Swapping residues in a minibinder against a P-II family nitrogen regulator

The target is a P-II family nitrogen regulator from a Deltaproteobacteria bacterium.

Target sequence: MKMIWAVIRSSKVDLVTGELKNAGVGGYTVCPVKGCGEVFHLYGPVIHGGHHQLEAVVEDNQVEKAVEVIAKNAATGLEGDGVVAVLDIVSFTKIRPHWSSTLDRRNKTHRAAA

Starting binder sequence: DPIYEWPAKKRAILIANDGGKITRMELSGNSEITEDSLRKRIESAGFASATADIFIDLLKSKKIIRKVKN

Co-folded model of the target and the binder:
């Protein structure tokens, strides 16, 4: 599993999230930059609320498609279209009544070395 | 200047779209790194300084890099 972290223009959120769903990425969060915390004060017109943060956890084989979807659909051709990062995560578990329905419990408590 | 550890097996792929020009780099740790050294690596790959700062804050907040205790 990898984390996809992105900052995209607010006007592109619906298109990007729609295309992520079409590509089989069904689990993501989106929030306005001013509502997402301290790290977003370092880029452009953050105060104007012109960008949203998007986070998704994807399977390793979904990474390239998810990045492609975000990069293509967030683009306007102007400066400040956004950024994407793909990060390793230690572990991932969905919190559901039947949390095994979408993910095996194969790495339920195991952690990489600290 | 704080020193951070970055475990050798943790990777990050950083991507920016600036006017349709996509800049991409992969990073992995090799033990200890300063914030300034990491910023310079990211900038040398073609990212703007503000973008490098955003990525550094992300790496810290997601615990990809951790501050070394003094």
């Amino acid at each position: 599993m990898k984390m996809i972290w992105a900052v995209i223009r607010s006007s592109k959120v619906d298109l990007v999230t729609g295309e992520l769903k079409n590509a089989g990425v069904g689990g993501y969060t989106v929030c306005p930059v001013k509502g997402c915390g301290e790290v977003f004060h370092l880029y452009g017109p953050v105060i104007h609320g012109g960008h949203h943060q998007l986070e998704a956890v994807v399977e390793d084989n979904q990474v390239e498609k998810a990045v492609e979807v975000i990069a293509k659909n967030a683009a306007t051709g102007l400066e400040g279209d956004g950024v994407v990062a793909v990060l390793d995560i230690v572990s991932f578990t969905k919190i559901r009544p039947h949390w095994s329905s979408t993910l095996d419990r194969r790495n339920k408590t195991h952690r990489a070395a600290a | 200047d704080p020193i951070y550890e970055w475990p050798a097996k943790k990777r990050a792929i950083l991507i920016a779209n600036d006017g349709g020009k996509i800049t991409r780099m992969e990073l992995s740790g090799n033990s200890e790194i300063t914030e300034d050294s990491l910023r310079k690596r990211i900038e040398s790959a073609g990212f703007a300084s503000a973008t490098a700062d955003i990525f550094i804050d992300l790496l810290k907040s997601k615990k990809i890099i951790r501050k070394v205790k003094n």

All structures and binding changes here are computed predictions, and none has been checked by experiment.

Round 1 tries I15E+A16G+T51N, which makes predicted binding much weaker than in the starting design, our initial baseline. The binder's Ile15, on strand 2, rests against target Val67 and Val84 and pairs with the Val84 backbone. Binder Ala16 and Thr51 only graze the area around target Val83. The variant cannot be placed reliably, so its contacts are unknown. Burying a charge between valines is a likely cost, and glycine may also loosen the strand.

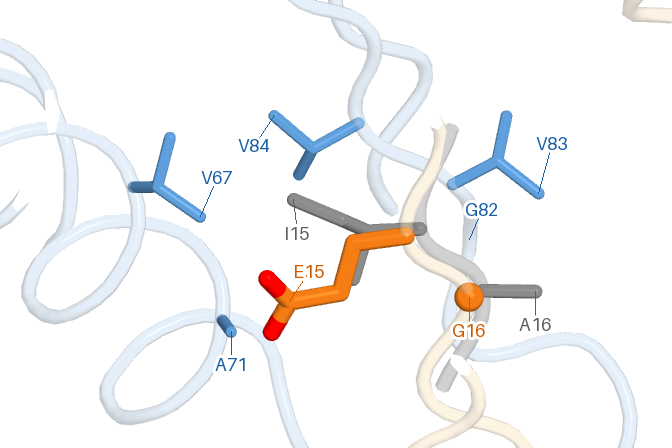
I15E and A16G near target Val67, Val83 and Val84, with old side chains gray, new ones orange and target residues blue. The close-ups each come from a single predicted structure, whose polar contacts are dashed; only those that persist from model to model count as bonds in the text.

In round 2, with A12V+D18N+G19N introduced, predicted affinity falls. All three original residues make only light contact: binder Ala12 near target Val86 and Leu87, and binder Asp18 and Gly19 along the target loop from Gly77 to Gly80. No dependable complex emerges, and the old contacts explain little. Possibly the binder's loop needs the flexibility of glycine.

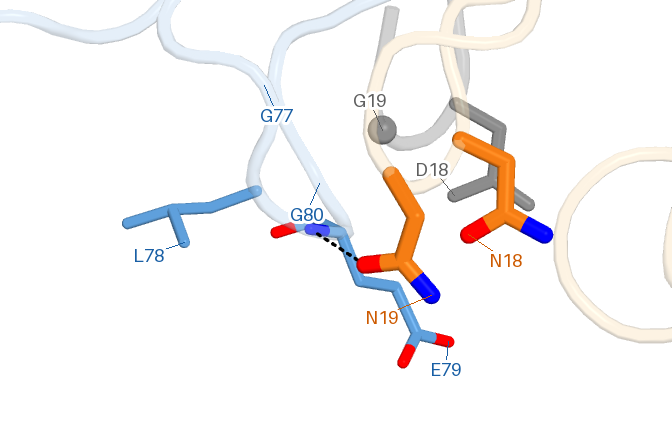
G19N and D18N beside the target loop from Gly77 to Gly80.

Round 3, A16F+R24N+K62N, is predicted to underperform the baseline by a wide margin. Binder Lys62 lies across target Met3 and Leu87 and forms a salt bridge with Glu55. Asparagine has neither its reach nor its charge, and phenylalanine at binder position 16 could crowd the target strand. Binder Arg24 has no steady partner at this stage. With the variant's placement uncertain, both explanations are tentative.

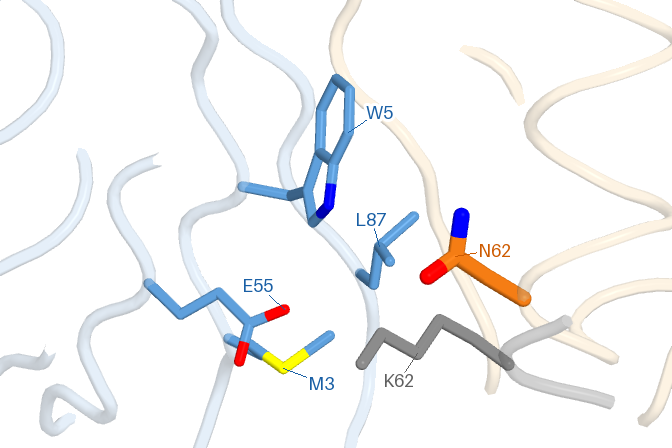
K62N with target Met3, Trp5, Glu55 and Leu87.

In round 4, K9R+R11P+L59R seems, in the model, to strongly disfavor complex formation. Binder Arg11 uses its backbone to hydrogen-bond with target Asp88, while binder Lys9 and Leu59 merely brush target Asp88 and Leu87, respectively. Proline lacks an amide hydrogen and restricts the chain, so it could disrupt that pairing, although there is no trustworthy structure to check.

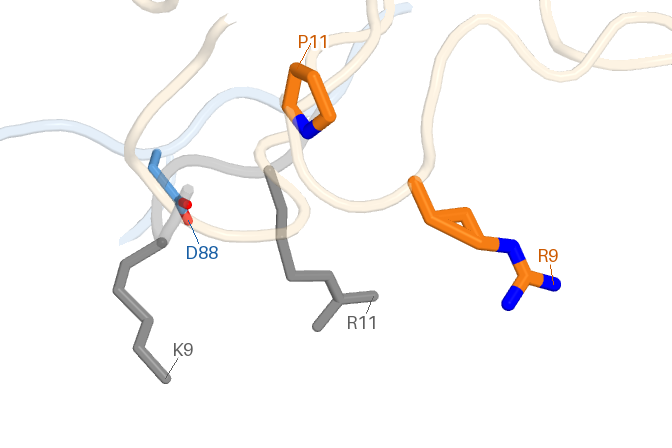
R11P and K9R near target Asp88, with the variant laid onto the baseline pose.

Round 5 tests L58F alone, and of the two designs, the baseline is the better predicted binder. Leu58, on binder helix 2, nestles against target Trp5 and Leu87. Phenylalanine is still hydrophobic, yet the variant finds no convincing fit, which suggests that the ring is too large or awkwardly shaped for this space.

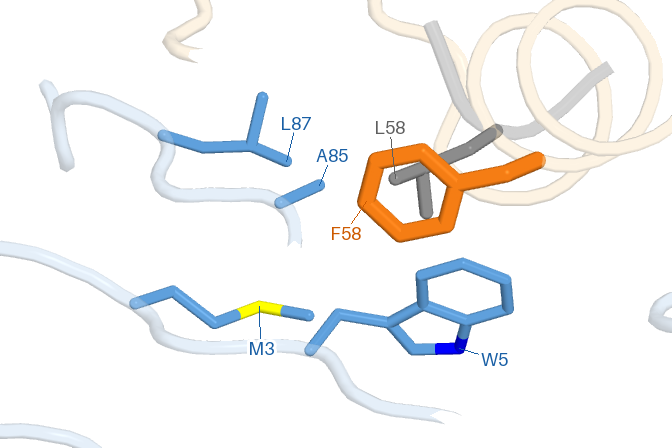
L58F among target Met3, Trp5, Ala85 and Leu87.

After L14E+D18A+L58I in round 6, the binder is expected to lose a great deal of affinity. Binder Leu14 lightly touches target Val84 and Ala85, a nonpolar setting that may suit glutamate poorly. Isoleucine reshapes the side chain facing target Trp5 and Leu87, and D18A removes a charge near the target loop. The new contacts are unresolved, and the three effects cannot be separated.

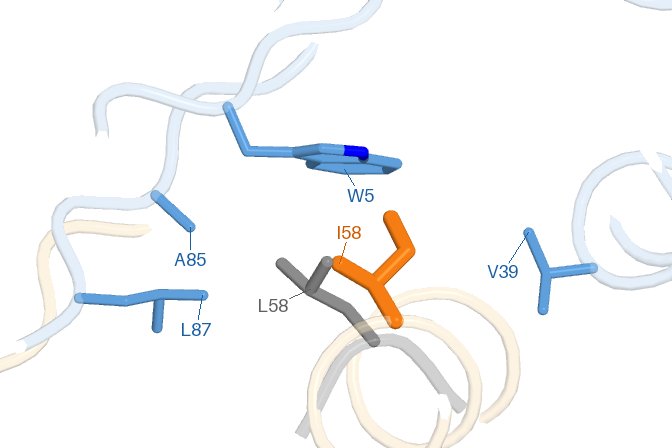
L58I overlaid on the baseline pose, with target Trp5, Val39, Ala85 and Leu87.

Round 7 brings I22W+K62W+I64W, which makes computed binding far weaker. Binder Lys62 and Ile64 both lean on target Leu87, while binder Ile22 makes no lasting contact. Two tryptophans there may be too bulky, and Trp62 cannot form the salt bridge to target Glu55. The model offers no firm arrangement for this variant.

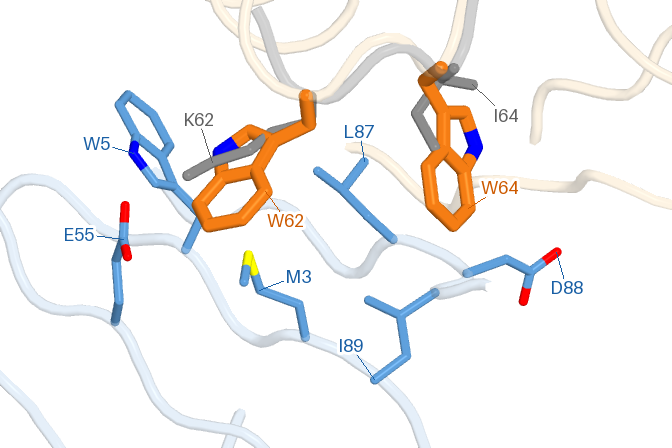
K62W and I64W superimposed on the baseline pose, near target Met3, Glu55 and Leu87.

With L58Q introduced in round 8, predicted affinity drops steeply. This single swap puts a polar amide where leucine meets target Trp5 and Leu87, and no clear binding mode remains. The loss exceeds that from phenylalanine, suggesting that the site tolerates polarity even less than extra bulk.

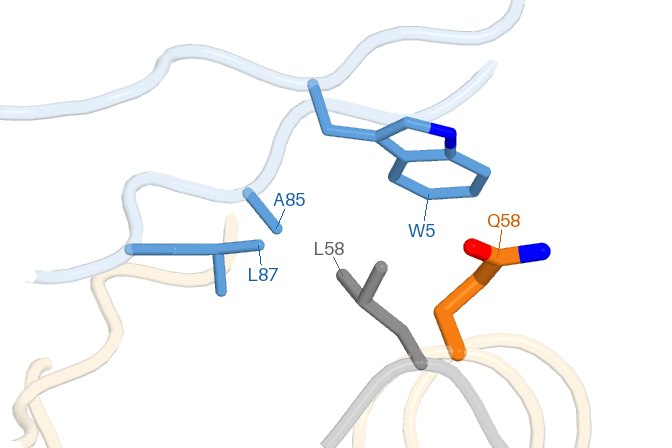
L58Q beside target Trp5, Ala85 and Leu87.

Round 9, P7Q+N17I+L58V, is predicted to outperform the baseline by a wide margin, and all three swaps carry forward. Binder Asn17 hydrogen-bonds to the backbone of target Ala71 and pairs with Gly82. Ile17 gives up the Ala71 bond but fits against target Ala71, Ala75, Asp81 and Gly82, and its backbone pairs with both Asp81 and Gly82. Binder Asp18 also gains a hydrogen bond to the target's Gly80 backbone, and binder Lys10 settles against target Asp88.

Meanwhile, binder Val58 keeps the contact with target Trp5 but loses Leu87, and position 7 has no steady contact before or after. Better packing and longer strand pairing around Ile17 are a plausible explanation, but no variant isolates that swap.

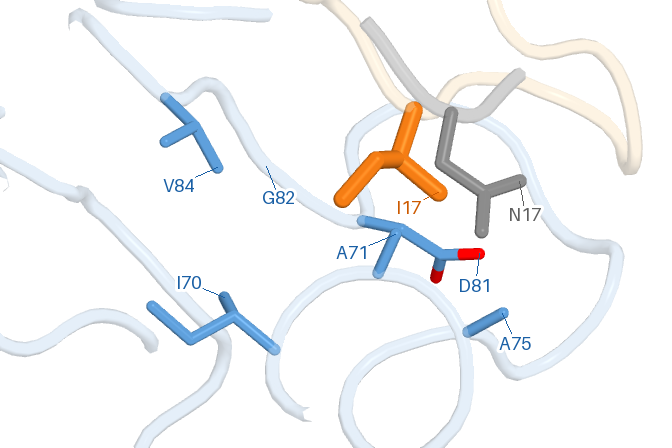
N17I with target Ala71, Ala75, Asp81 and Gly82.

In round 10, E35H appears to favor the modelled complex, so it joins the baseline. Position 35 is on binder helix 1, and neither glutamate nor histidine touches the target consistently. The contacts do not explain this gain.

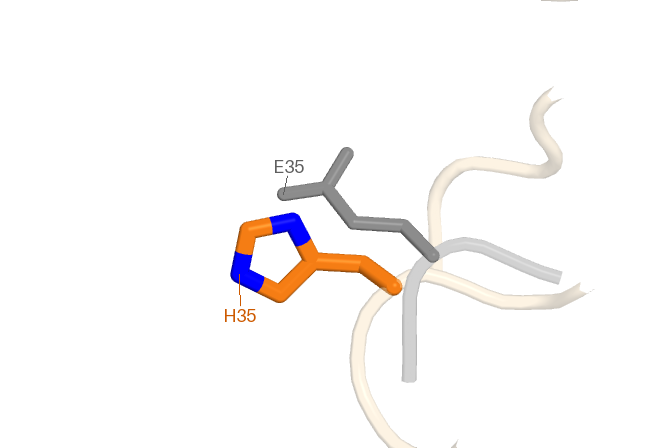
E35H on the binder, with no target residue close enough to draw.

Round 11 sets K10A+I15V+G19A against the new baseline, and the baseline is by far the better predicted binder. Binder Gly19 now makes a backbone hydrogen bond with target Leu78, possibly in a conformation that alanine resists. Valine trims the side chain covering target Val67 and Val84, and K10A removes most of the one resting on target Asp88. Any of these could matter, as the variant has no well-defined pose.

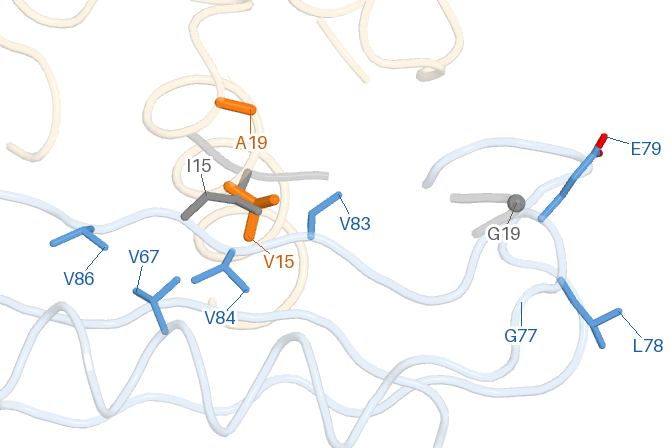
I15V and G19A laid onto the baseline pose, near target Val67, Leu78 and Val84.

After I15V+G19A+R66E in round 12, a large loss of affinity is again expected. Binder Lys10 is intact this time, and binder Arg66, on strand 5, has no steady target partner, yet the complex is still poorly defined. That points toward the two shared swaps without distinguishing between them.

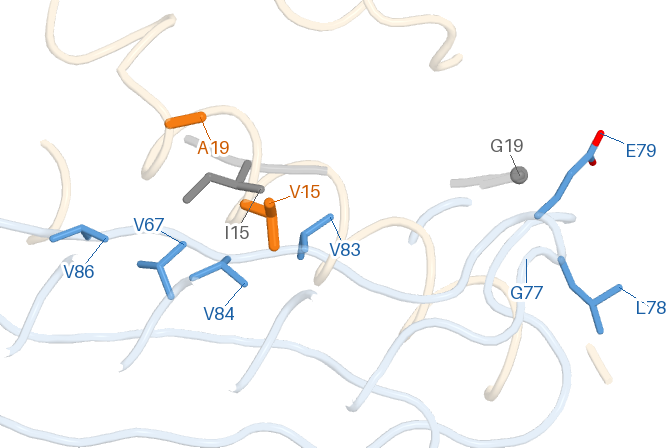
I15V and G19A overlaid on the baseline pose, with target Val67, Val84 and Gly77 through Glu79.

Round 13 tries I15Q+A50E+L59A, which makes modelled binding much weaker. Binder Ala50 and Leu59 only skim target Leu42 and Leu87, respectively, so suspicion falls on the polar glutamine facing target Val67 and Val84. Shortening Leu59 could also unsettle the binder's own fold. No reliable geometry is available to decide.

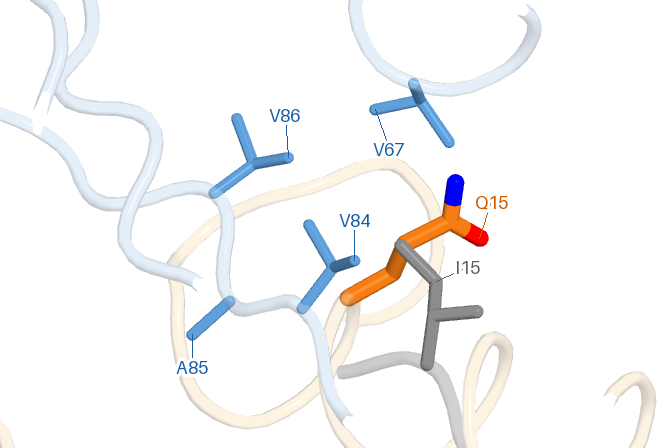
I15Q superimposed on the baseline pose, beside target Val67, Val84 and Val86.

With A12M+I13V+A50L introduced in round 14, computed affinity falls sharply. Locally, things look fine: binder Met12 gains packing against target Leu87, binder Val13 keeps both the backbone bond and the packing with target Val86, and binder Leu50 stays peripheral. Binder Phe55 even picks up target Val84. However, binder Arg11 loses its backbone pairing with target Asp88, binder Arg24 loses the salt bridge that the baseline now makes to target Glu64, and binder Lys62 leaves target Met3. The swaps may shift the binder enough that these losses outweigh the gains.

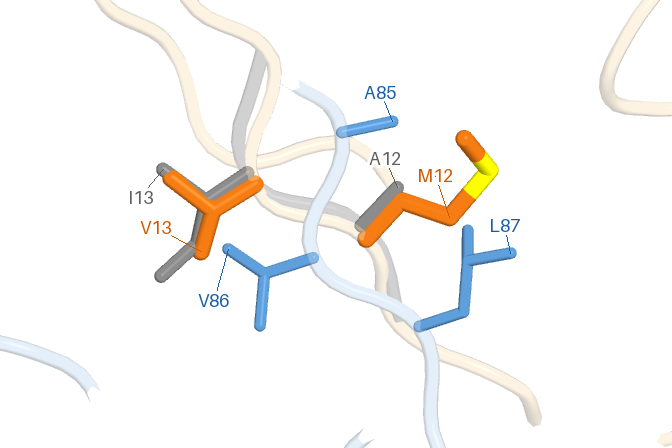
I13V and A12M along target Ala85, Val86 and Leu87.

Round 15, A50D, roughly matches the baseline in predicted binding and is not kept. On binder helix 2, alanine grazes target Leu42, whereas aspartate grazes target Val46. The position probably lies far enough toward the rim for a charge to stay solvated.

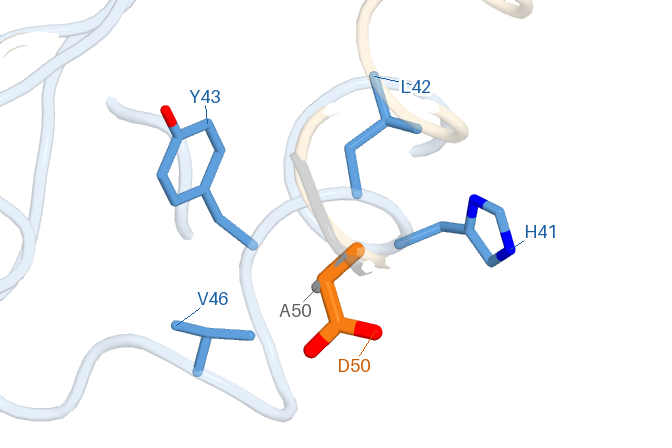
A50D near target His41, Leu42, Tyr43 and Val46.

In round 16, K10Y+I15K+I22V is predicted to strongly disfavor the complex. Lysine brings a charge to the position that covers target Val67 and Val84, probably a mismatch like the earlier glutamate. Tyrosine also replaces the binder lysine next to target Asp88, and valine shortens a residue in faint contact with target Ala71. Where this variant would sit is unclear.

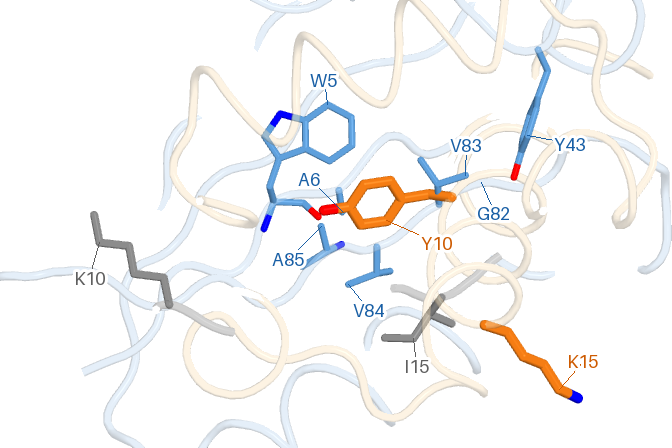
I15K and K10Y laid onto the baseline pose, with target Trp5, Tyr43 and Gly82 through Ala85.

Round 17 compares A12G+L14V+K62T with the baseline, and the baseline is much the better predicted binder. Threonine is too short to copy Lys62 across target Met3 and Leu87, and it has no charge for Glu55. Binder Ala12 and Leu14 make only slight contacts, though glycine could weaken their strand. The variant's interface is unresolved, so the blame cannot be assigned.

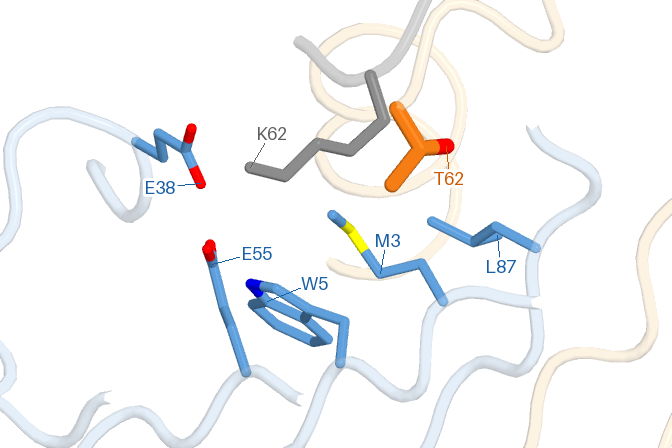
K62T overlaid on the baseline pose, near target Met3, Glu55 and Leu87.

The best design overall is the one from round 10, carrying P7Q+N17I+E35H+L58V. It is predicted to bind far better than the start, with a confidently modelled interface.

Final binder sequence: DPIYEWQAKKRAILIAIDGGKITRMELSGNSEITHDSLRKRIESAGFASATADIFIDVLKSKKIIRKVKN

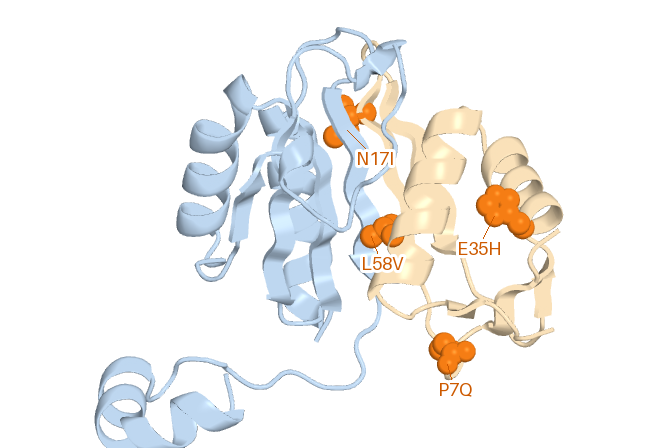
The whole final complex, with the target pale blue, the binder pale orange and side chains that differ from the start as orange spheres.

For this target, the predictions favor a binder strand that pairs with the target backbone, running from binder Arg11 at target Asp88 through Ile13, Ile15 and Ile17 to target Asp81. Binder Asp18, Gly19 and Gly20 continue the hydrogen bonding along the target's Gly77 to Gly80 loop. The favored side chains on that strand are hydrophobic: isoleucine at 13 against target Val86, at 15 against Val67 and Val84, and at 17 against Ala71 and Ala75.

On binder helix 2, the predictions favor a nonpolar face, with Ile54 on target Trp5 and Tyr43, Phe55 on target Val83 and Ala85, and a compact aliphatic residue such as Val58 on target Trp5. Binder Ile64 covers target Leu87 from the adjoining loop. Position 62 appears to suit a long, positive side chain that reaches target Glu55, while binder Arg24 and Thr51 add polar links to target Glu64 and Tyr43, respectively. Binder His35 is favored for reasons the contacts do not reveal.

The clearest things to avoid are glutamine and phenylalanine at binder position 58, since each lowers predicted binding on its own. On the less direct evidence of combined swaps, the predictions also disfavor replacing the binder's Ile15, Gly19 or Lys62, and putting proline or glycine into the paired stretch.